# Designing a helical minibinder against a Pseudomonadota ATPase

The target is an ATPase from Pseudomonadota, a large group of bacteria, and the sequence used here may be only one domain of the protein. The binder is a 91-residue helical minibinder. Every structure and outcome described below is computed, not measured: they are a structure prediction model's expectations, and real binding may differ.

Target sequence: MEDESWNIYYYRDKDQVEVDFILENHSRKIIGIEVKASQTVFNQDFRGLRKLATLADKNWISGIVLYSGDKCLSFGDNLWAIPLSFLD

Starting binder: DAGSLFASAFSRYIDFVRERSDEDDDSDDDEEAIRIARKVQRDASENPTPETLEKFLDEWVNFLDKAPNSPAANIGLAIFVVAYIKYLRSQ

Backbone model:
């Protein structure tokens, strides 16, 4: 019961690092989520998630950009663009 | 209805995994992904409590740890995380 605890943070850095949601578990493992209202995703849309991944180092699990496109796309380094339509 | 969110999302996910399996590869990882997804549909749809959902988060993370390059593992975790956030925001 106590070992399954996950915390959610709404994160905004003063230096252009914006991550809409960060999930952190008891072991300090980190998942980052950004939401984009766009049908296209570029590498720069992952800038915040990549910075967070560098800070988390070995604790980084995955970074996700939810978007309005149709395809699941890998951007390497456990970074993925995922269609919002899965959650319609 | 929070339960229907998980059920419908993972129905689409199972279809996605099955379509990819025709082109690939990792039938063992894809079968494990579908097994976890079906448990989510059954258990998260009936009893969507924070405790139940956090156990599924751990299960998806553990699966990804064992199969880090599996698209099914990565995408399944992503879908679950977003559904979980959506559930919490609806409470």
């Amino acid at each position: 019961m106590e070992d399954e605890s996950w915390n959610i943070y709404y994160y905004r850095d003063k230096d252009q690092v914006e991550v809409d949601f960060i999930l952190e578990n008891h072991s300090r493992k980190i998942i980052g989520i950004e939401v984009k209202a766009s049908q296209t995703v570029f590498n720069q849309d992952f800038r915040g998630l990549r910075k967070l991944a560098t800070l988390a180092d070995k604790n980084w699990i995955s970074g996700i950009v939810l978007y309005s496109g149709d395809k699941c796309l890998s951007f390497g380094d456990n970074l993925w663009a995922i269609p919002l339509s899965f959650l319609d | 209805d929070a339960g229907s969110l998980f059920a419908s999302a993972f129905s689409r996910y199972i279809d996605f995994v099955r379509e990819r399996s025709d082109e690939d590869d990792d039938s063992d990882d894809d079968e494990e992904a579908i097994r976890i997804a079906r448990k989510v549909q059954r258990d998260a749809s009936e009893n969507p409590t924070p405790e139940t959902l956090e156990k599924f988060l751990d299960e998806w993370v553990n699966f990804l740890d064992k199969a880090p390059n599996s698209p099914a593992a990565n995408i399944g975790l992503a879908i679950f995380v977003v559904a979980y956030i959506k559930y919490l925001r609806s409470q």

## The exposed strands and their borders

The site is a greasy face of β-strands. W6, I8, F21, L23, I31, I33, I64, L66, W80 and I82 of the target supply most of it. Around them lie a short helical stretch (S85, F86, L87) and loops that include E4, S5, I61, D70, C72 and N78.

Three binder helices meet this surface in the starting model. Helix 1 approaches the target's F86 and L87 through L5 and R12. Helix 3 borders W6 with E54, L57, D58 and V61. Helix 4 crosses the strands, from P71 and N74 near W80 to Y84, I85, L88 and R89 near L23, F21 and I8. Each trial below changes three binder residues in the incumbent, the best design so far.

## The F86 stretch and the W6 border

Trial 1 combines R12H on helix 1 with L77I and I79F on helix 4. It ranks far lower, and the incumbent stays. R12 hydrogen-bonds to the backbone of the target's F86 and lies against its ring; H12 keeps only the ring contact. I77 still meets I31 and adds I61, while F79 extends from F86 to C72 and I82. Meanwhile the binder's F16 leaves F86 and A78 leaves I82. The larger F79 may be crowding its neighbours.

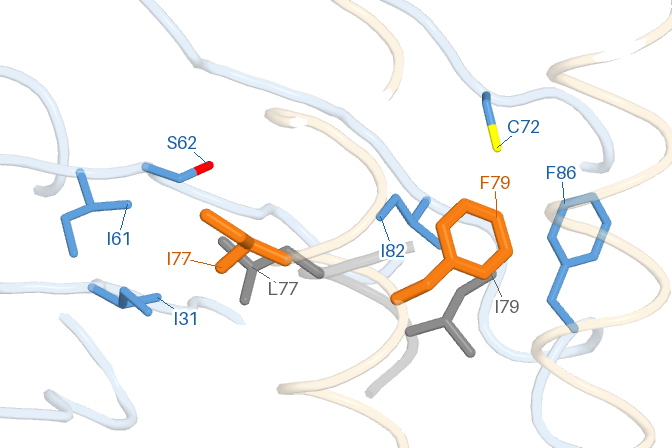
I79F and L77I beside the target's I31, I82 and F86, with old side chains gray, new ones orange and target residues blue. The close-ups each come from a single predicted structure, whose polar contacts are dashed; the text follows the consensus of the predictions, so the two can differ.

Trial 2 brings A9G on helix 1 together with E54M and L57N on helix 3. The predicted effect is strongly negative, so nothing is carried forward. In the incumbent, L57 covers W6 and L23, E54 rests beside E4, S5 and W6, and A9 lightly meets F86 and L87. With the changes, the model cannot settle on a reliable placement. Polar N57 is probably a poor replacement for leucine against such greasy residues.

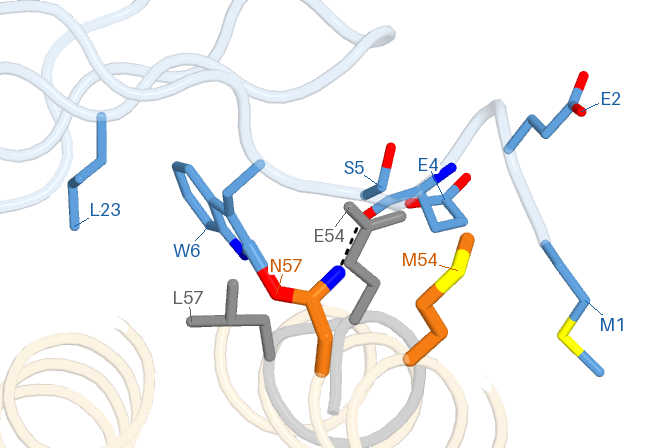
E54M and L57N near the target's E4, S5, W6 and L23.

Trial 3 tests D58K on helix 3 with P71F and L77T on helix 4. The modelled interface deteriorates badly, and the incumbent remains. D58 sits uncomfortably near the target's acidic E4 but hydrogen-bonds to W6. K58 instead forms a salt bridge with D3 and gives up the W6 bond. F71 keeps P71's contact with W80, while T77 has only a slight touch on I31. One plausible reading is that the new charge pair does not repay the lost bond to W6.

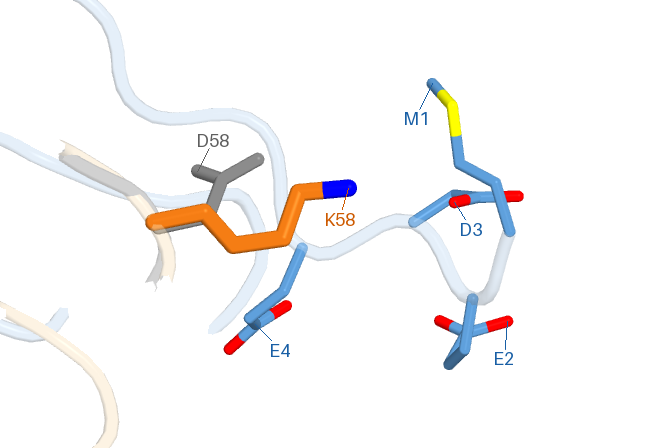
D58K near the target's D3 and E4, with the old binder laid onto the new pose.

Trial 4 joins R12N, E54K and Y84L, one change on each contacting helix. This design ranks far lower and is set aside. R12 holds F86, E54 borders E4, S5 and W6, and Y84 covers L23; after the changes, no dependable pose remains to compare. A lysine near acidic E4 looks reasonable on charge alone, so the contacts don't explain the result.

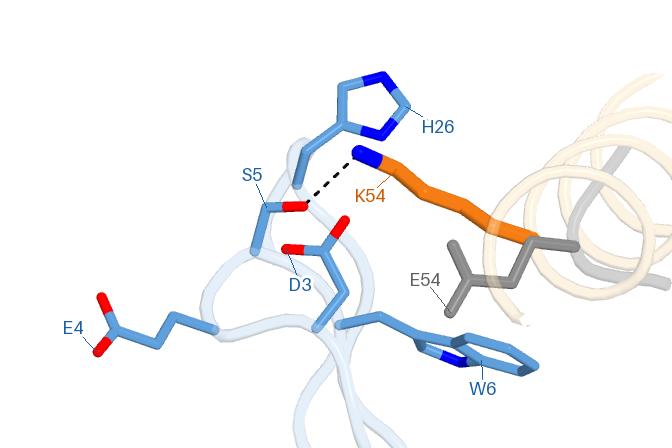
E54K near the target's E4, S5 and W6.

## Helix 4 across the strands

Trial 5 places A78P, A83D and R89Y along helix 4. The predicted effect is strongly negative, and the incumbent is unchanged. P78 retains A78's contacts with I64 and I82 and adds W80, but the whole pose shifts. D83 loses a light contact with L87, Y89 no longer reaches F21, and N74 drops its hydrogen bond to W80. Proline fits poorly inside a helix, which may be part of the trouble.

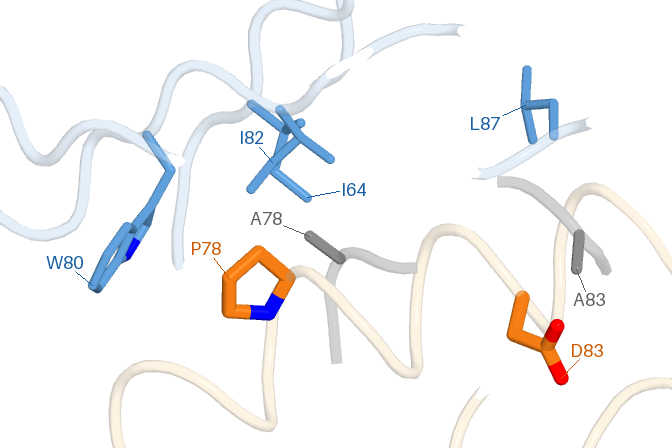
A78P and A83D near the target's I64, W80, I82 and L87.

Trial 6 pairs E51D and D58G on helix 3 with N74T on helix 4. It falls far below the incumbent, which stays in place. Position 51 has no lasting target contact with either side chain. T74 still lies against W80 but loses N74's hydrogen bond to it. G58 loses contact with both E4 and W6, probably because glycine has no side chain to offer.

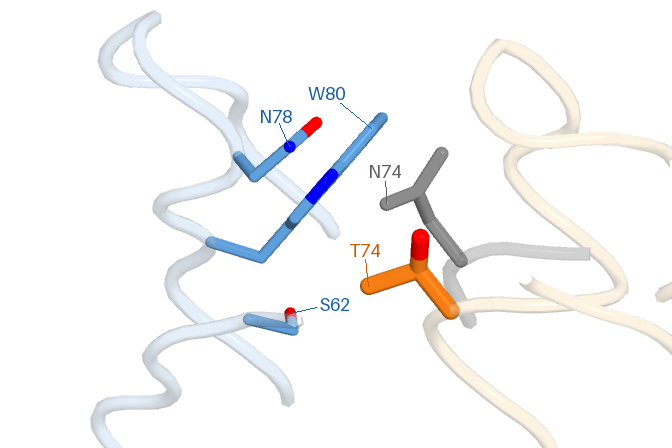
N74T near the target's S62, N78 and W80.

Trial 7 returns to D58K, now with P71M and I85L on helix 4. The modelled interface again deteriorates badly, and none of the changes is kept. K58 makes only light contact with E4 and loses the bond to W6. M71 stays on W80. L85 holds F21 and gains I8, but gives up L23 and I33. Here too, losing D58's bond to W6 may matter, though the other changes could contribute.

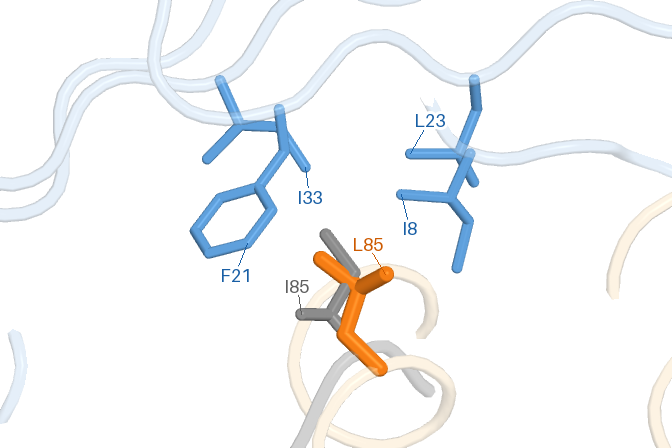
I85L among the target's I8, F21, L23 and I33.

Trial 8 puts I75G, A78F and L88A on helix 4. The outcome is far worse than the incumbent, which carries on. I75 covers C72, W80 and I82; A78 fits against I64 and I82; L88 meets I8. With all three replaced, the model finds no trustworthy placement. Glycine and alanine offer less greasy surface than the residues they replace, a likely contributor.

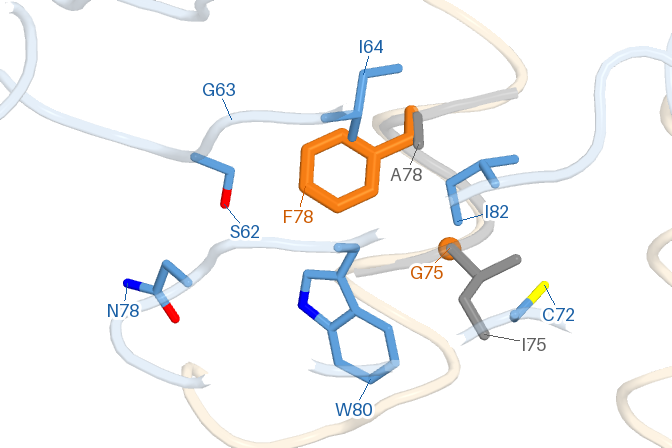
A78F and I75G near the target's I64, C72, W80 and I82.

## From F86 to N78

Trial 9 groups R12N, E54Y and I85Y. The predicted effect is strongly negative, and the incumbent holds. N12 preserves both the contact with F86 and the hydrogen bond to its backbone. Y54 stays by S5 and W6 but leaves E4. Y85 keeps F21 alone, losing L23 and I33, while the neighbouring Y84 and R89 also lose their target contacts. A bulkier, more polar tyrosine at 85 may suit this strand patch less well than isoleucine.

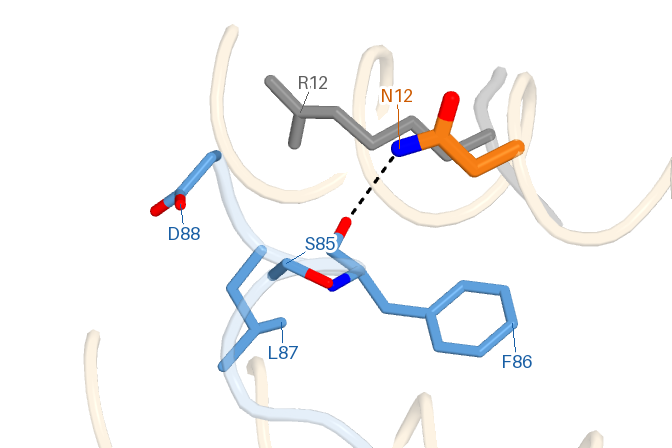
R12N near the target's S85, F86, L87 and D88.

Trial 10 joins E51L and L64K on helix 3 with A83H on helix 4. It ranks far lower, so the incumbent is retained. K64 turns L64's slight touch on I61 into a fuller contact and adds a hydrogen bond to N78. H83 likewise gains a fuller contact with L87, and L51 still meets nothing. However, L5 leaves L87 and R12 loses its bond to the backbone of F86. Those losses don't clearly account for so large a drop.

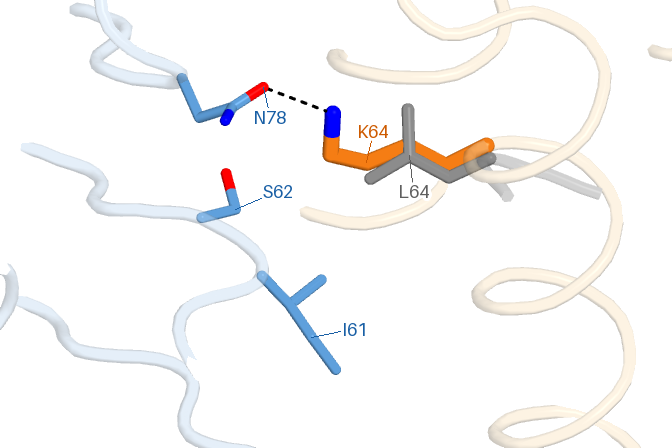
L64K near the target's I61, S62 and N78.

Trial 11 introduces A9L on helix 1 with K86F and R89M on helix 4. The design ranks lower, and the incumbent stays. L9 and F86 of the binder both make fuller contact with the target's L87, and L9 also covers the target's F86. M89 keeps R89's contact with F21. Small losses appear elsewhere, as F16 leaves C72 and E54 leaves S5. More greasy contact does not bring a better prediction here, and the contacts don't say why.

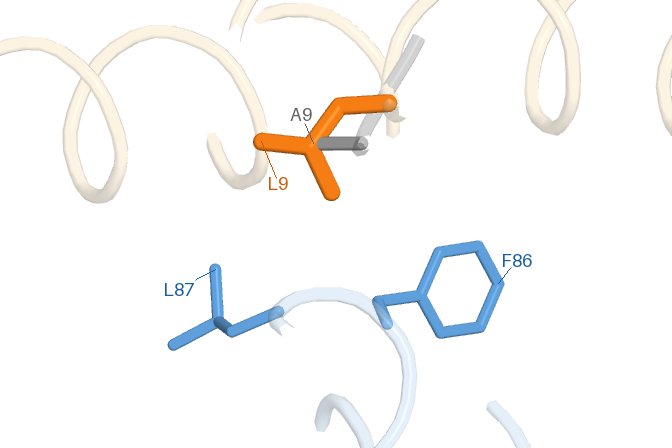
A9L near the target's F86 and L87.

Trial 12 unites E51A on helix 3 with N74Q and V81A on helix 4. The modelled interface improves, and all three changes are carried into a new incumbent. A51, like E51, has no lasting contact. Q74 keeps the hydrogen bond to W80 and adds one to N78, perhaps because glutamine is longer than asparagine. A81 gives up most of V81's contact with L23, I31 and I33, while V82 gains I33, I85 gains I8 and K86 gains L87. The trial cannot say which change matters most.

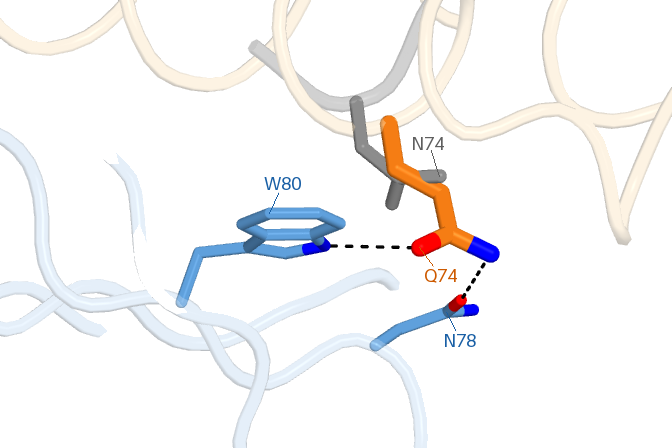
N74Q near the target's N78 and W80.

## W6, I64 and W80

Trial 13 tries D58A, I75V and L77K on the new incumbent. The predicted effect is strongly negative, and that incumbent survives. D58 bonds to W6, I75 covers C72, W80 and I82, and L77 rests on I31. After the changes, the predicted pose is unreliable. Charged K77 is probably badly matched to greasy I31, though the trial does not isolate it.

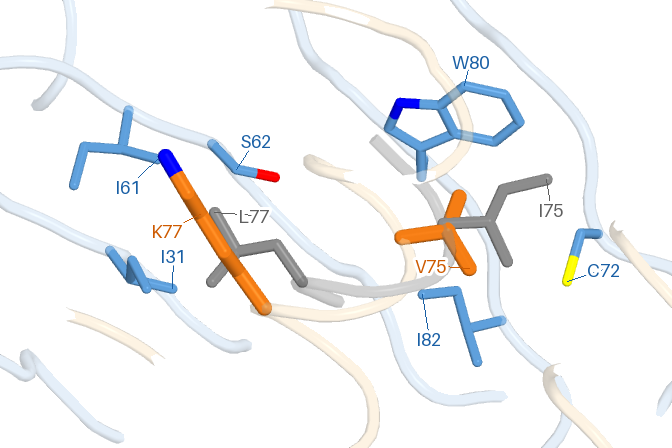
I75V and L77K near the target's I31, C72, W80 and I82.

Trial 14 sets L57M on helix 3 beside A78L and Y84I on helix 4. This version ranks far lower and goes no further. M57 keeps its place on W6. L78 spreads over S62, G63, I64 and W80 but leaves I82, while I84 swaps L23 for W6. D58 loses its bond to W6, and R12 its bond to the backbone of F86. The added bulk at 78 may disturb the fit around it.

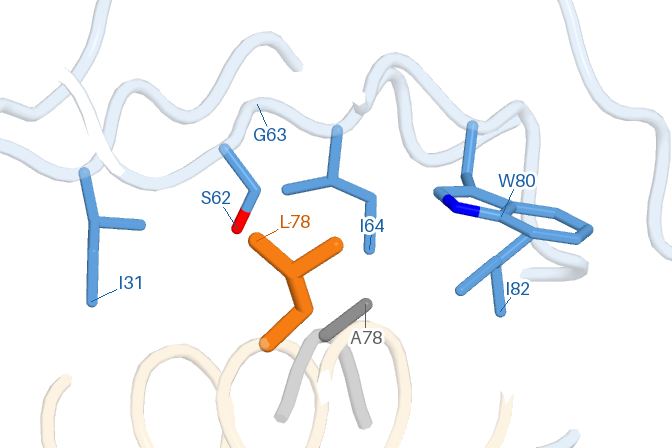
A78L near the target's S62, I64, W80 and I82.

Trial 15 combines V61P on helix 3 with P71K and K86R on helix 4. The modelled interface deteriorates badly, leaving the incumbent as it was. P61 keeps I61 but loses W6. K71 still lies on W80 and adds C72. R86 touches L87 and D88 only lightly, without K86's hydrogen bond to the backbone of L87. Q74 trades its bond to N78 for one to S62. Proline within helix 3 may again be a poor fit.

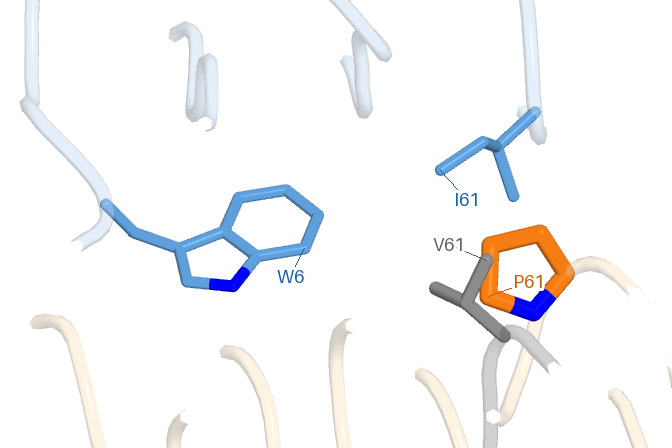
V61P near the target's W6 and I61.

Trial 16 tests L57Q with Y84N and K86R. The predicted effect is strongly negative, and the incumbent continues. Q57 hydrogen-bonds to the backbone of E4 and W6 and touches S5, yet E54 leaves W6 and D58 loses its bond there. R86 keeps contact with L87 but not the bond to its backbone. N84 has no lasting contact, whereas Y84 covers L23; its small polar side chain is probably unsuited to that greasy spot.

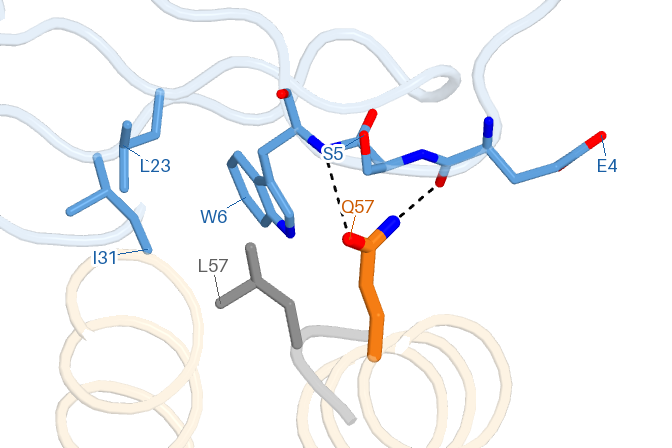
L57Q near the target's E4, S5, W6 and L23.

## The F21 patch and the S85 end

Trial 17 offers L57F and D58N on helix 3 with I85F on helix 4. The design ranks lower than the incumbent, which remains. F57 broadens the contact from W6 to L23 and I31. N58 keeps the bond to W6 and adds one to the backbone of E4. F85 retains I8, F21 and I33 but loses L23, and Y84 leaves L23 as well. The larger aromatic rings may be displacing neighbours that already fit.

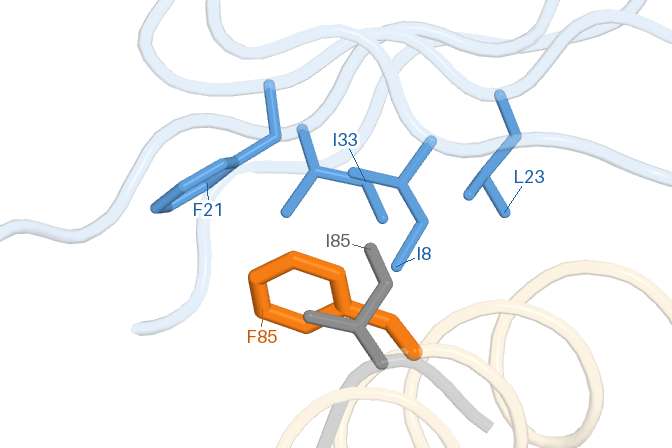
I85F among the target's I8, F21, L23 and I33.

Trial 18 pairs F16E on helix 1 and P48L in a loop with I85V on helix 4. It ranks higher, and all three changes join the incumbent. F16 has no lasting contact in the incumbent, whereas E16 rests against C72. L48, like P48, meets nothing. V85 keeps I8, F21 and L23 while giving up I33. Nearby, R20 gains a hydrogen bond to the backbone of C72 and a contact with W80, and R12 now bonds to S85. Valine stays greasy while being smaller, which may suit position 85, but the gain belongs to the set.

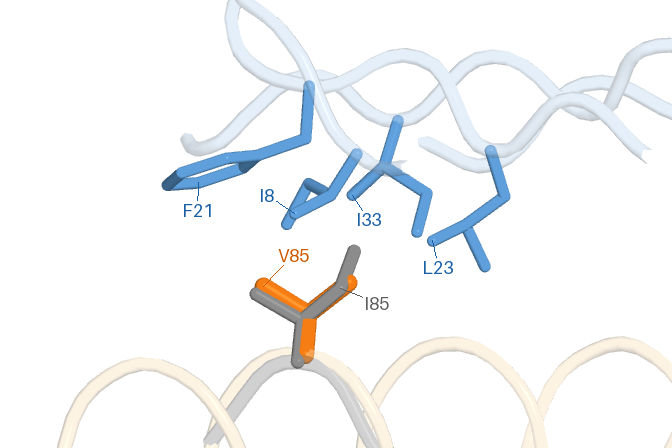
I85V among the target's I8, F21, L23 and I33.

Trial 19 changes R12K on helix 1, V40Q on helix 2 and I79V on helix 4. The predicted effect is negative, and the incumbent stands. K12 still lies on F86 and adds contact with S85, but it bonds to the backbone of S85. Position 40 meets nothing before or after. V79 keeps I79's contact with F86, though its smaller side chain may cover that ring less well.

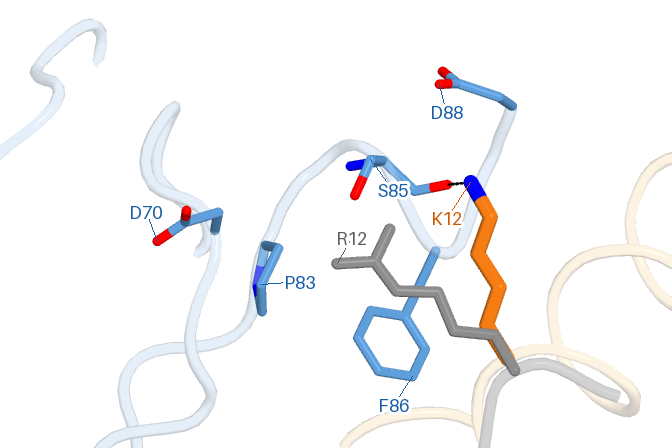
R12K near the target's S85, F86 and D88.

The overall best is therefore the design from trial 18, carrying E51A, N74Q, V81A, F16E, P48L and I85V. It ranks far above the starting design, and its interface is predicted with confidence.

Final binder: DAGSLFASAFSRYIDEVRERSDEDDDSDDDEEAIRIARKVQRDASENLTPATLEKFLDEWVNFLDKAPNSPAAQIGLAIFAVAYVKYLRSQ

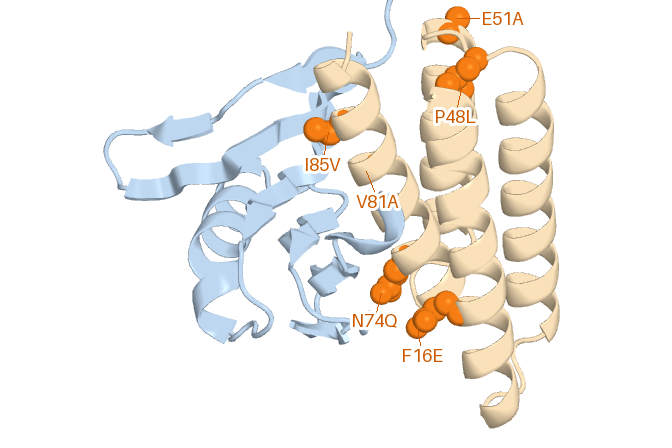
The whole final complex, with the target pale blue, the binder pale orange and the side chains that differ from the start shown as orange spheres.

## What this target wants from a binder

The predictions favor a greasy helix 4 laid across the strands. I75 covers C72 and W80, L77 meets I31, I79 meets F86, V82 reaches I33, I64, L66 and L87, and L88 meets I8. Position 85 favors a compact greasy side chain: valine arrives in an improved set, while leucine, tyrosine and phenylalanine all appear in sets that rank lower. At 78, alanine is the safest choice, since proline, phenylalanine and leucine all come with large drops. Y84, over L23, also has no successful replacement.

Polar groups seem most useful at the borders. Q74 can bond to W80, R12 to S85, R20 to the backbone of C72, and K86 to the backbone of L87. On helix 3, L57 and V61 cover W6 while D58 bonds to it. Every replacement tried for D58 ranks lower, even those that ease the charge near E4.

What to avoid, then, is proline within the contacting helices, polar or charged residues facing the greasy strands, and extra bulk where the fit is already close. New contacts alone are a weak guide, as several designs gain them and still rank lower. Because the changes were tested in threes, these remain leanings about each position, not isolated effects.